Side-chain changes in a nanobody against a PPOX class oxidoreductase

The target is a PPOX class F420-dependent oxidoreductase from Nocardioides zeae.

Target sequence: MAPTTPASPPVADEKYVVLTTFTKDGRPKPTPVWIVPFEGAAAVWTVRDSWKVKRVRASGRVQVQGSDVRGKRTHGPTYAGVGRLLDDETSARVAREVVRKYGLFGRLTVLGSRLRRGGAGTVGILLEVERAEG

Starting nanobody, numbered sequentially rather than by an antibody scheme: QVQLQESGGGLVQAGGSLRLSCAASGRTDNTVARGWFRQAPGTEREFVAAILTIVGTTYYADSVKGRFTISIDKAKNTVYLQMNSLKPEDTAVYYCAALDAGESLVPYLYWGQGTQVTVSS

Computed backbone of the complex, before any changes:
């Protein structure tokens, strides 16, 4: 089996996932997010001024698993690896993929959030993750 | 939580007009868009119109453009759908919706109970 990019994992096709980021002392902080396939990996698009972004900036350690919309019930395998904050240009490309994947709701959410927060108020996180065995 | 309450549905002859209202209560600070969907018997619920809550930009399904107008009264936290030049094909249960997208940016869609609109020929 050739090593492929982590973004080919089926989790990038999930409608909703729980993205778990970690505090400095290692405590898990799960949050629900949308996810897209992106440039051979996976990506999420989220609010820049948020704790999940601060945690990714600090450690980069992430886990992701399919979930319901609220992130309360999970399903399927857990994926683990590294998250990286993307620059503004690449983050805009992730937002376009959100619009493509999620249709009308994607379009309303991206436009509504940009109007509420400004264009610099959101950011993409690249997820280089693989199925975790435990 | 957002609670939505529709009103204004009813029976109208083709060519006539109706105005639907949707009052929102509860926590609305994360609502990025409000809108209307409709469902006729034997069909899937379909998009009708949406409005972005901050700036008032509107979106319409092609089937209603030029005939329907969505608007918002922010002071009353109420969204309206003005329906003009109604056709029998507009007959459906109309649902208002609120699209909530907080820090997670995973939108959650809250629905009202629905109001029947019947357009007779």
């Amino acid at each position: 089996m050739a090593p492929t990019t982590p973004a080919s994992p089926p989790v990038a096709d999930e409608k909703y996932v729980v993205l778990t980021t970690f505090t400095k002392d290692g405590r898990p902080k799960p949050t629900p997010v949308w996810i897209v396939p992106f440039e051979g990996a996976a990506a999420v698009w989220t609010v820049r001024d948020s704790w999940k972004v601060k945690r990714v900036r600090a450690s980069g350690r992430v886990q992701v698993q399919g979930s319901d919309v609220r992130g309360k019930r999970t399903h399927g395998p857990t994926y683990a690896g590294v998250g990286r904050l993307l620059d503004d240009e690449t983050s805009a490309r992730v937002a376009r993929e959100v619009v493509r994947k999620y249709g009308l709701f994607g379009r309303l959410t991206v436009l509504g959030s940009r109007l509420r927060r400004g264009g610099a108020g959101t950011v993409g996180i690249l997820l280089e993750v693989e199925r975790a065995e435990g | 939580q957002v609670q939505l309450q529709e009103s204004g549905g009813g029976l109208v002859q083709a060519g006539g007009s109706l105005r639907l209202s949707c009052a929102a209560s509860g926590r609305t600070d994360n609502t990025v868009a409000r809108g209307w969907f409709r469902q006729a018997p034997g069909t899937e619920r379909e998009f009708v119109a949406a409005i972005l809550t901050i700036v008032g930009t509107t979106y319409y399904a092609d089937s209603v453009k030029g005939r329907f107008t969505i608007s918002i009264d922010k002071a009353k936290n109420t969204v309206y759908l003005q329906m003009n030049s109604l056709k029998p094909e507009d007959t459906a249960v109309y649902y208002c919706a609120a699209l909530d997208a907080g820090e997670s940016l995973v939108p959650y869609l809250y629905w009202g109970q629905g109001t029947q609109v019947t357009v007779s020929s």

All structures and binding outcomes here come from computation, not from experiment.

The first design makes the changes A101I/S104D in CDR3, and the modelled interface improves. A101 only grazes the target, whereas I101 rests against target helix residues T109 and S113 and makes a backbone hydrogen bond to target R116. D104 replaces a loosely engaged serine and forms a salt bridge with target K52. Either the better filling or the charge pairing could account for the gain. This design becomes the parent, the base for further changes.

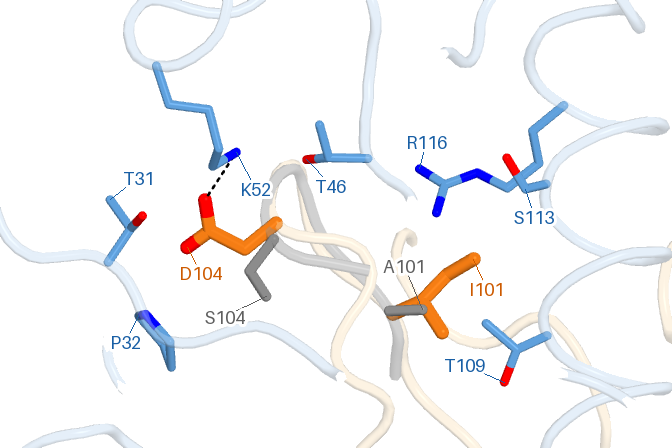
A101I/S104D, with old side chains in gray, new ones in orange and target residues, including K52, T109, S113 and R116, in blue. The close-ups each come from a single predicted structure, whose polar contacts are dashed; the text counts only contacts that most of the models share.

With L109I in CDR3, the modelled interaction gets stronger. Both isomers lie against target F105, while elsewhere binder I101 loses its backbone bond to target R116 and binder V106 leaves target V33. The branching of isoleucine may fit better, but the contacts do not explain the gain. L109I is kept.

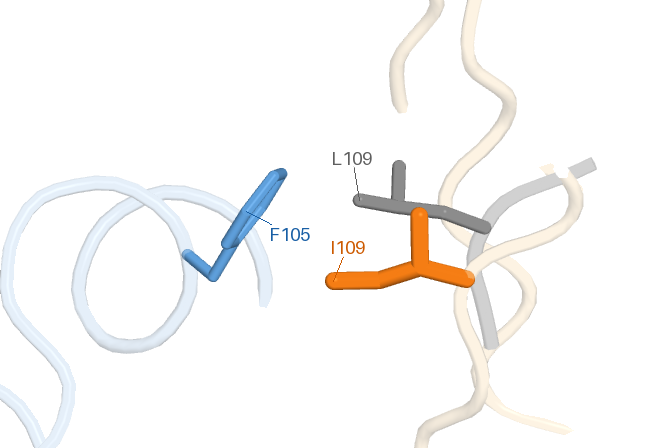
L109I beside target F105.

Next comes N30I/L99K, and the modelled interface deteriorates sharply. The nanobody can no longer be placed reliably on the target. In the parent, N30 of CDR1 hydrogen-bonds to target R116, and L99 of CDR3 sits against target L108 and T109. An isoleucine side chain cannot make that bond, and lysine brings charge to a largely nonpolar patch, so either could be responsible. The parent stays.

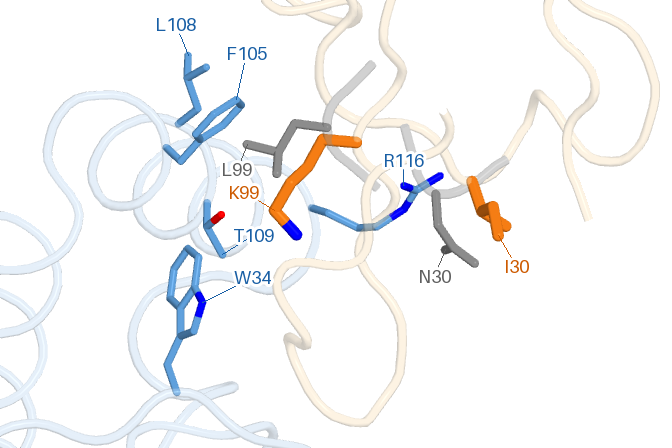
N30I/L99K with target W34, F105, L108, T109 and R116.

L52S/L105W makes the modelled interaction much weaker. In CDR2, L52 covers target L108 and L111, while the small serine hardly reaches L108. In CDR3, L105 nestles against target strand residues W45, T46 and V47, but tryptophan finds no stable contact, perhaps because it is too large. The salt bridge from binder D104 to target K52 also disappears. Neither change is kept.

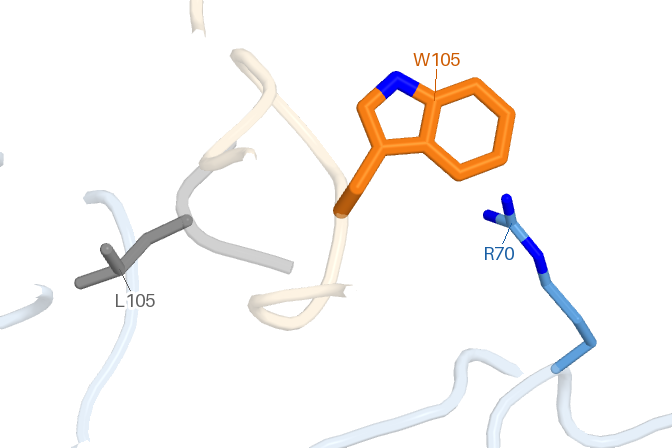
L105W with target R70, the old binder overlaid on the new pose.

Under D29S in CDR1, the modelled interface deteriorates. D29 only brushes target R116, whereas S29 makes a backbone hydrogen bond to it, as binder N30 and I101 now do too. However, I101 loses its contact with target S113. Removing a negative charge near an arginine may cost more than the new bonds return, and D29 stays.

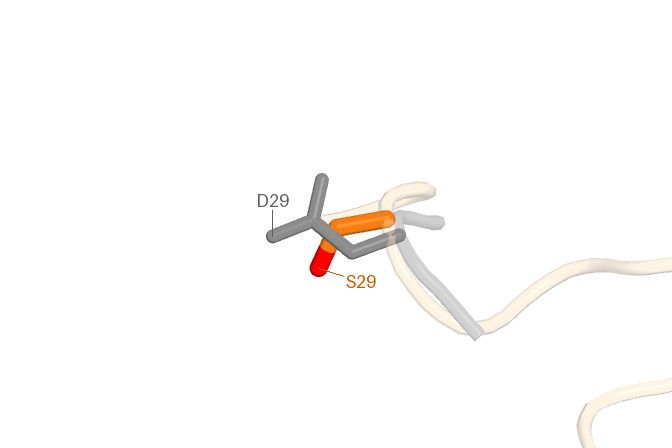
D29S, with no target residue near enough to be drawn.

The modelled interaction of the D29W/I109F design is weaker than the parent's. W29 is as marginal to target R116 as the aspartate, and F109 still meets target F105. Binder G102 loses its backbone bond to target R117, and binder P107 loses contact with target T109. The missing charge or a loop displaced by the larger ring could explain this, and both changes are dropped.

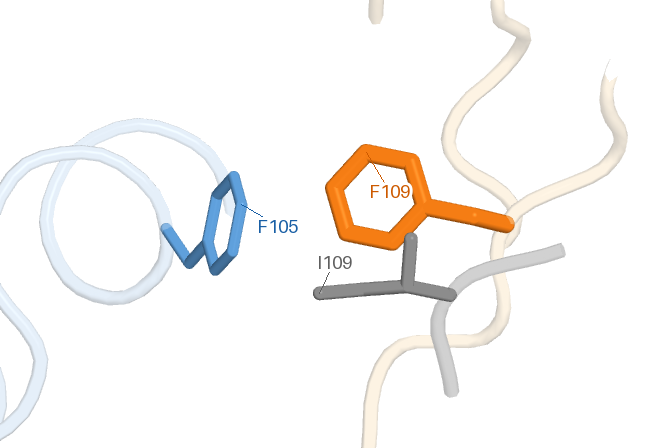
I109F beside target F105.

With L105R/P107T in CDR3, the modelled interface deteriorates greatly. T107 retains the proline's contacts with target W34 and T109 and adds a hydrogen bond to T109. R105 abandons target W45, T46 and V47 and merely skims target P32. That lost packing is a likely cause, although removing proline may also loosen the loop. The parent is retained.

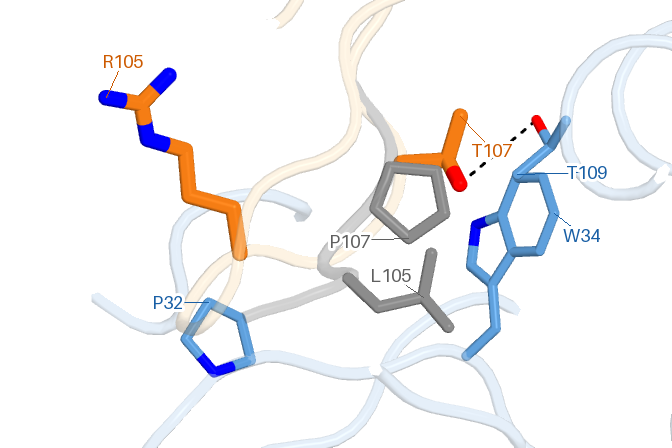
L105R/P107T with target P32, W34 and T109, the old binder overlaid on the new pose.

D104N/L105N leaves the modelled interaction about the same. N104 trades the salt bridge with target K52 for a hydrogen bond and touches target T31. N105 stays against target W45 and V47 and adds hydrogen bonds to target S113 and R117. A polar residue close to leucine in size thus seems acceptable here, though opposing effects may cancel. The pair is not adopted.

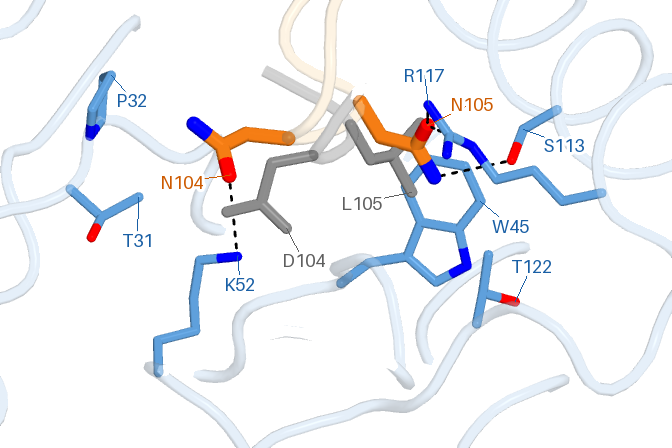
D104N/L105N with target residues including T31, W45, K52, S113 and R117.

The next design carries G102R/Y108R in CDR3, and its modelled interaction gets weaker. R102 lacks the glycine's backbone bond to target R117. Y108 lies along target V69 and R70, whereas R108 puts its positive charge close to R70. Both new arginines sit near target arginines, so repulsion is a reasonable inference. Neither is carried forward.

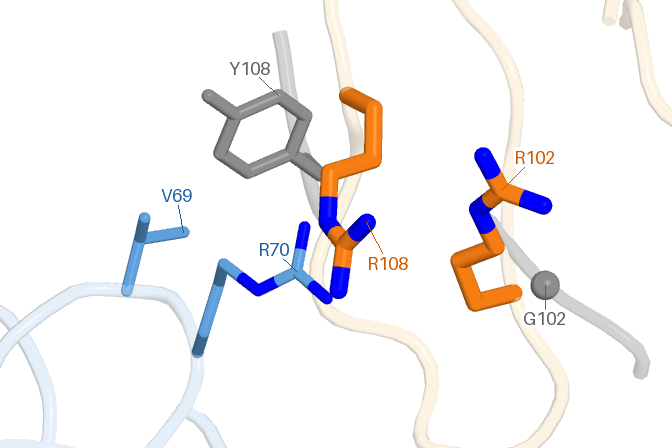
G102R/Y108R with target V69 and R70.

D104F/I109Y causes the modelled interface to deteriorate severely. F104 leans on target T31 and P32 but gives up both the salt bridge and the backbone bond with target K52. Y109 remains against target F105. Losing the lysine's polar partner probably matters, though the ring at binder position 109 may contribute. The parent stands.

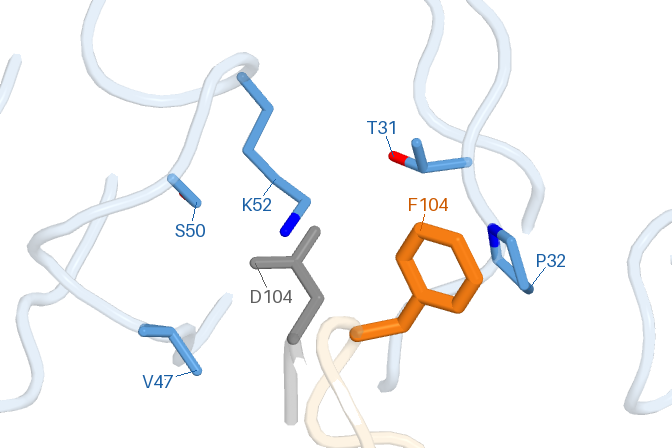
D104F with target T31, P32, V47, S50 and K52.

With A33F/L52R, the modelled interaction becomes far weaker, and no dependable binding pose emerges. In the parent, A33 of CDR1 touches target L108, and L52 touches target L108 and L111. Phenylalanine may crowd this helix, and arginine brings charge to its leucines, but the two effects cannot be separated. Both changes are discarded.

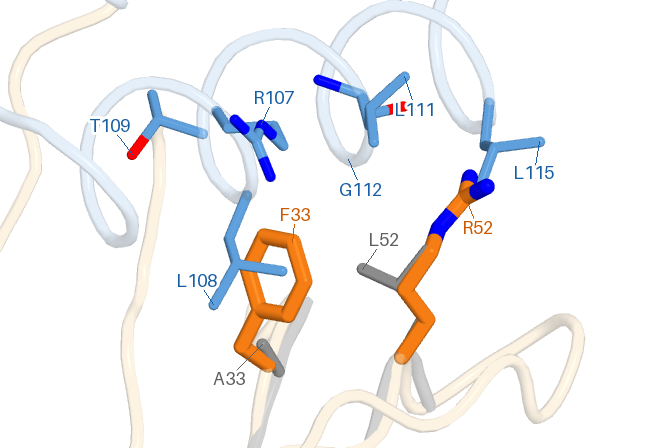
A33F/L52R overlaid on the parent's pose, with target residues including L108, L111 and L115.

N30D/V106S follows, and the modelled interface improves. D30 turns the asparagine's hydrogen bond with target R116 into a salt bridge. In CDR3, V106 offers target P32 only a nonpolar contact, whereas S106 hydrogen-bonds to its backbone. Each new side chain has a suitable polar partner, so either may help. This design is the new parent.

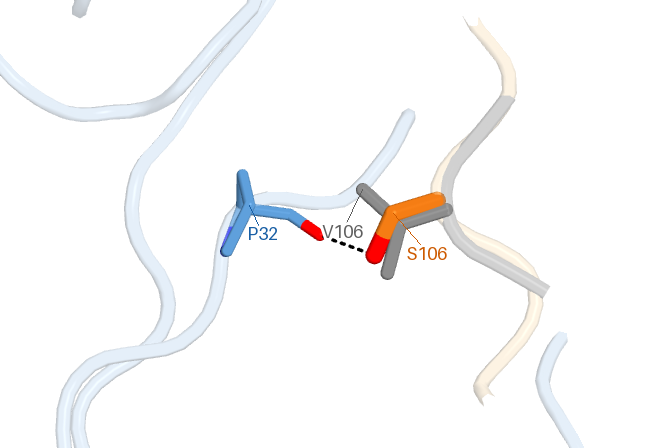
V106S beside target P32.

After Y59F in CDR2, the modelled interface is essentially unchanged. Either ring rests on target L108, which suggests that the hydroxyl adds little. Binder L52 loses its own contact with that leucine at no evident net cost. The parent keeps its tyrosine.

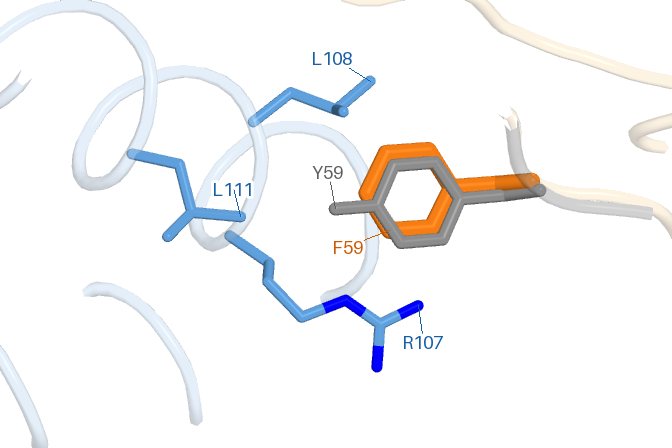
Y59F with target R107, L108 and L111.

With Y59F/E103R, the modelled interaction gets stronger. Since Y59F alone is neutral, the gain points to E103R in CDR3, at least alongside F59. Glutamate and arginine make the same backbone bond to target R117, so the contacts do not show why reversing the charge helps. Both changes enter the parent.

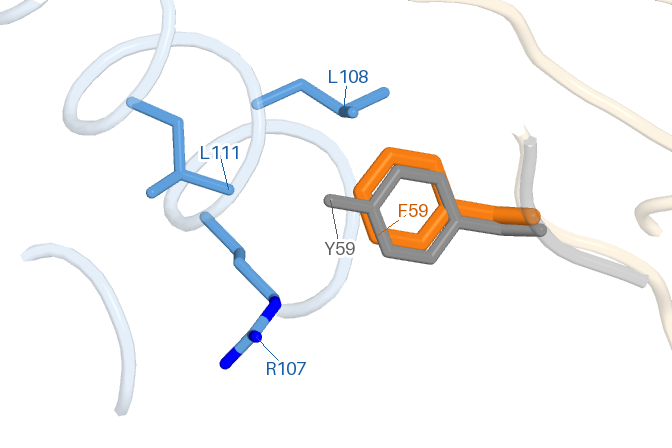
Y59F in the Y59F/E103R design, with target R107, L108 and L111.

Under T31S/L52F, the modelled interface deteriorates sharply. Binder position 31 in CDR1 scarcely reaches target R116 with either side chain. F52 spreads over target L108, L111, G112 and L115, where L52 meets only L111. Yet binder I54 loses contact with target R116, and binder Y110 loses its hydrogen bond to target R70. The larger ring may gain local contact by shifting the rest of the nanobody. Neither change is kept.

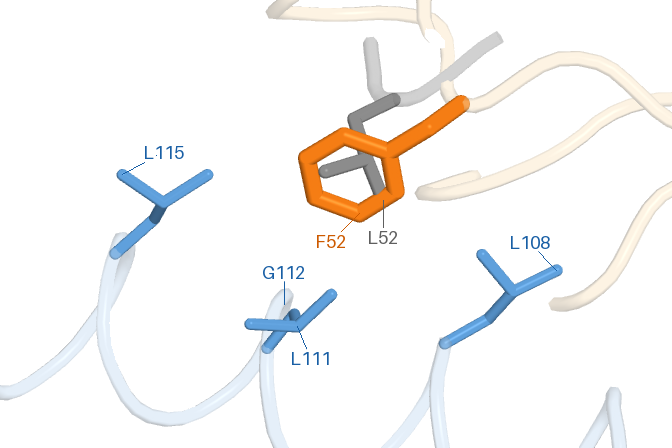
L52F with target L108, L111, G112 and L115.

The best design overall is therefore N30D/Y59F/A101I/E103R/S104D/V106S/L109I. Its interface is predicted with confidence, and its modelled interaction is far stronger than that of the starting nanobody.

Final sequence: QVQLQESGGGLVQAGGSLRLSCAASGRTDDTVARGWFRQAPGTEREFVAAILTIVGTTFYADSVKGRFTISIDKAKNTVYLQMNSLKPEDTAVYYCAALDIGRDLSPYIYWGQGTQVTVSS

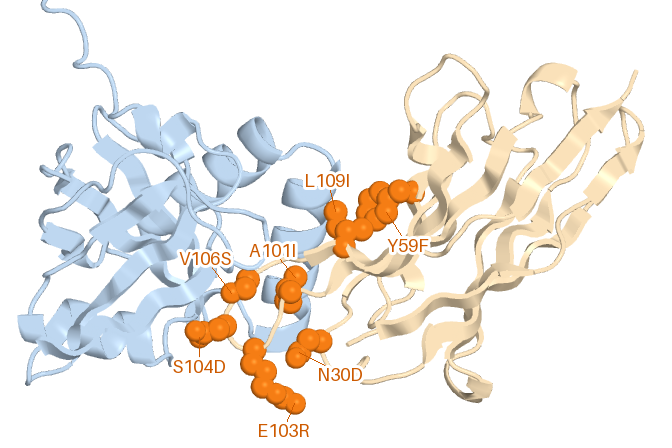
The final complex, with the target in pale blue, the binder in pale orange and side chains that differ from the start as orange spheres.

The predictions favor a binder that covers the target's helical surface from L104 to L115 with nonpolar side chains. Binder A33, F59 and L99 meet target L108, binder L52 meets target L111, and binder I54 and V55 meet target L115. Binder I101 fills in by target T109 and S113, while I109 joins framework F37 and W111 around target F105. Beyond this surface, binder position 105 suits a medium-sized residue against target W45 and V47, and binder P107 and Y108 cover target W34, V69 and R70.

Around this core, the predictions favor matched polar groups: binder aspartates at 29 and 30 near target R116, another at 104 for target K52, and serine at 106 for the backbone of target P32. Binder G102 and R103 hold target R117 through backbone bonds, although the preference for arginine at 103 is unexplained.

The designs that fare worse put positive charge at binder positions 52, 99, 102, 105 or 108, put aromatic rings at 29, 33, 52, 104, 105 or 109, shrink L52, or remove the charge of D29. Apart from D29S, these changes all come in pairs, so they mark risks to avoid rather than separately established effects.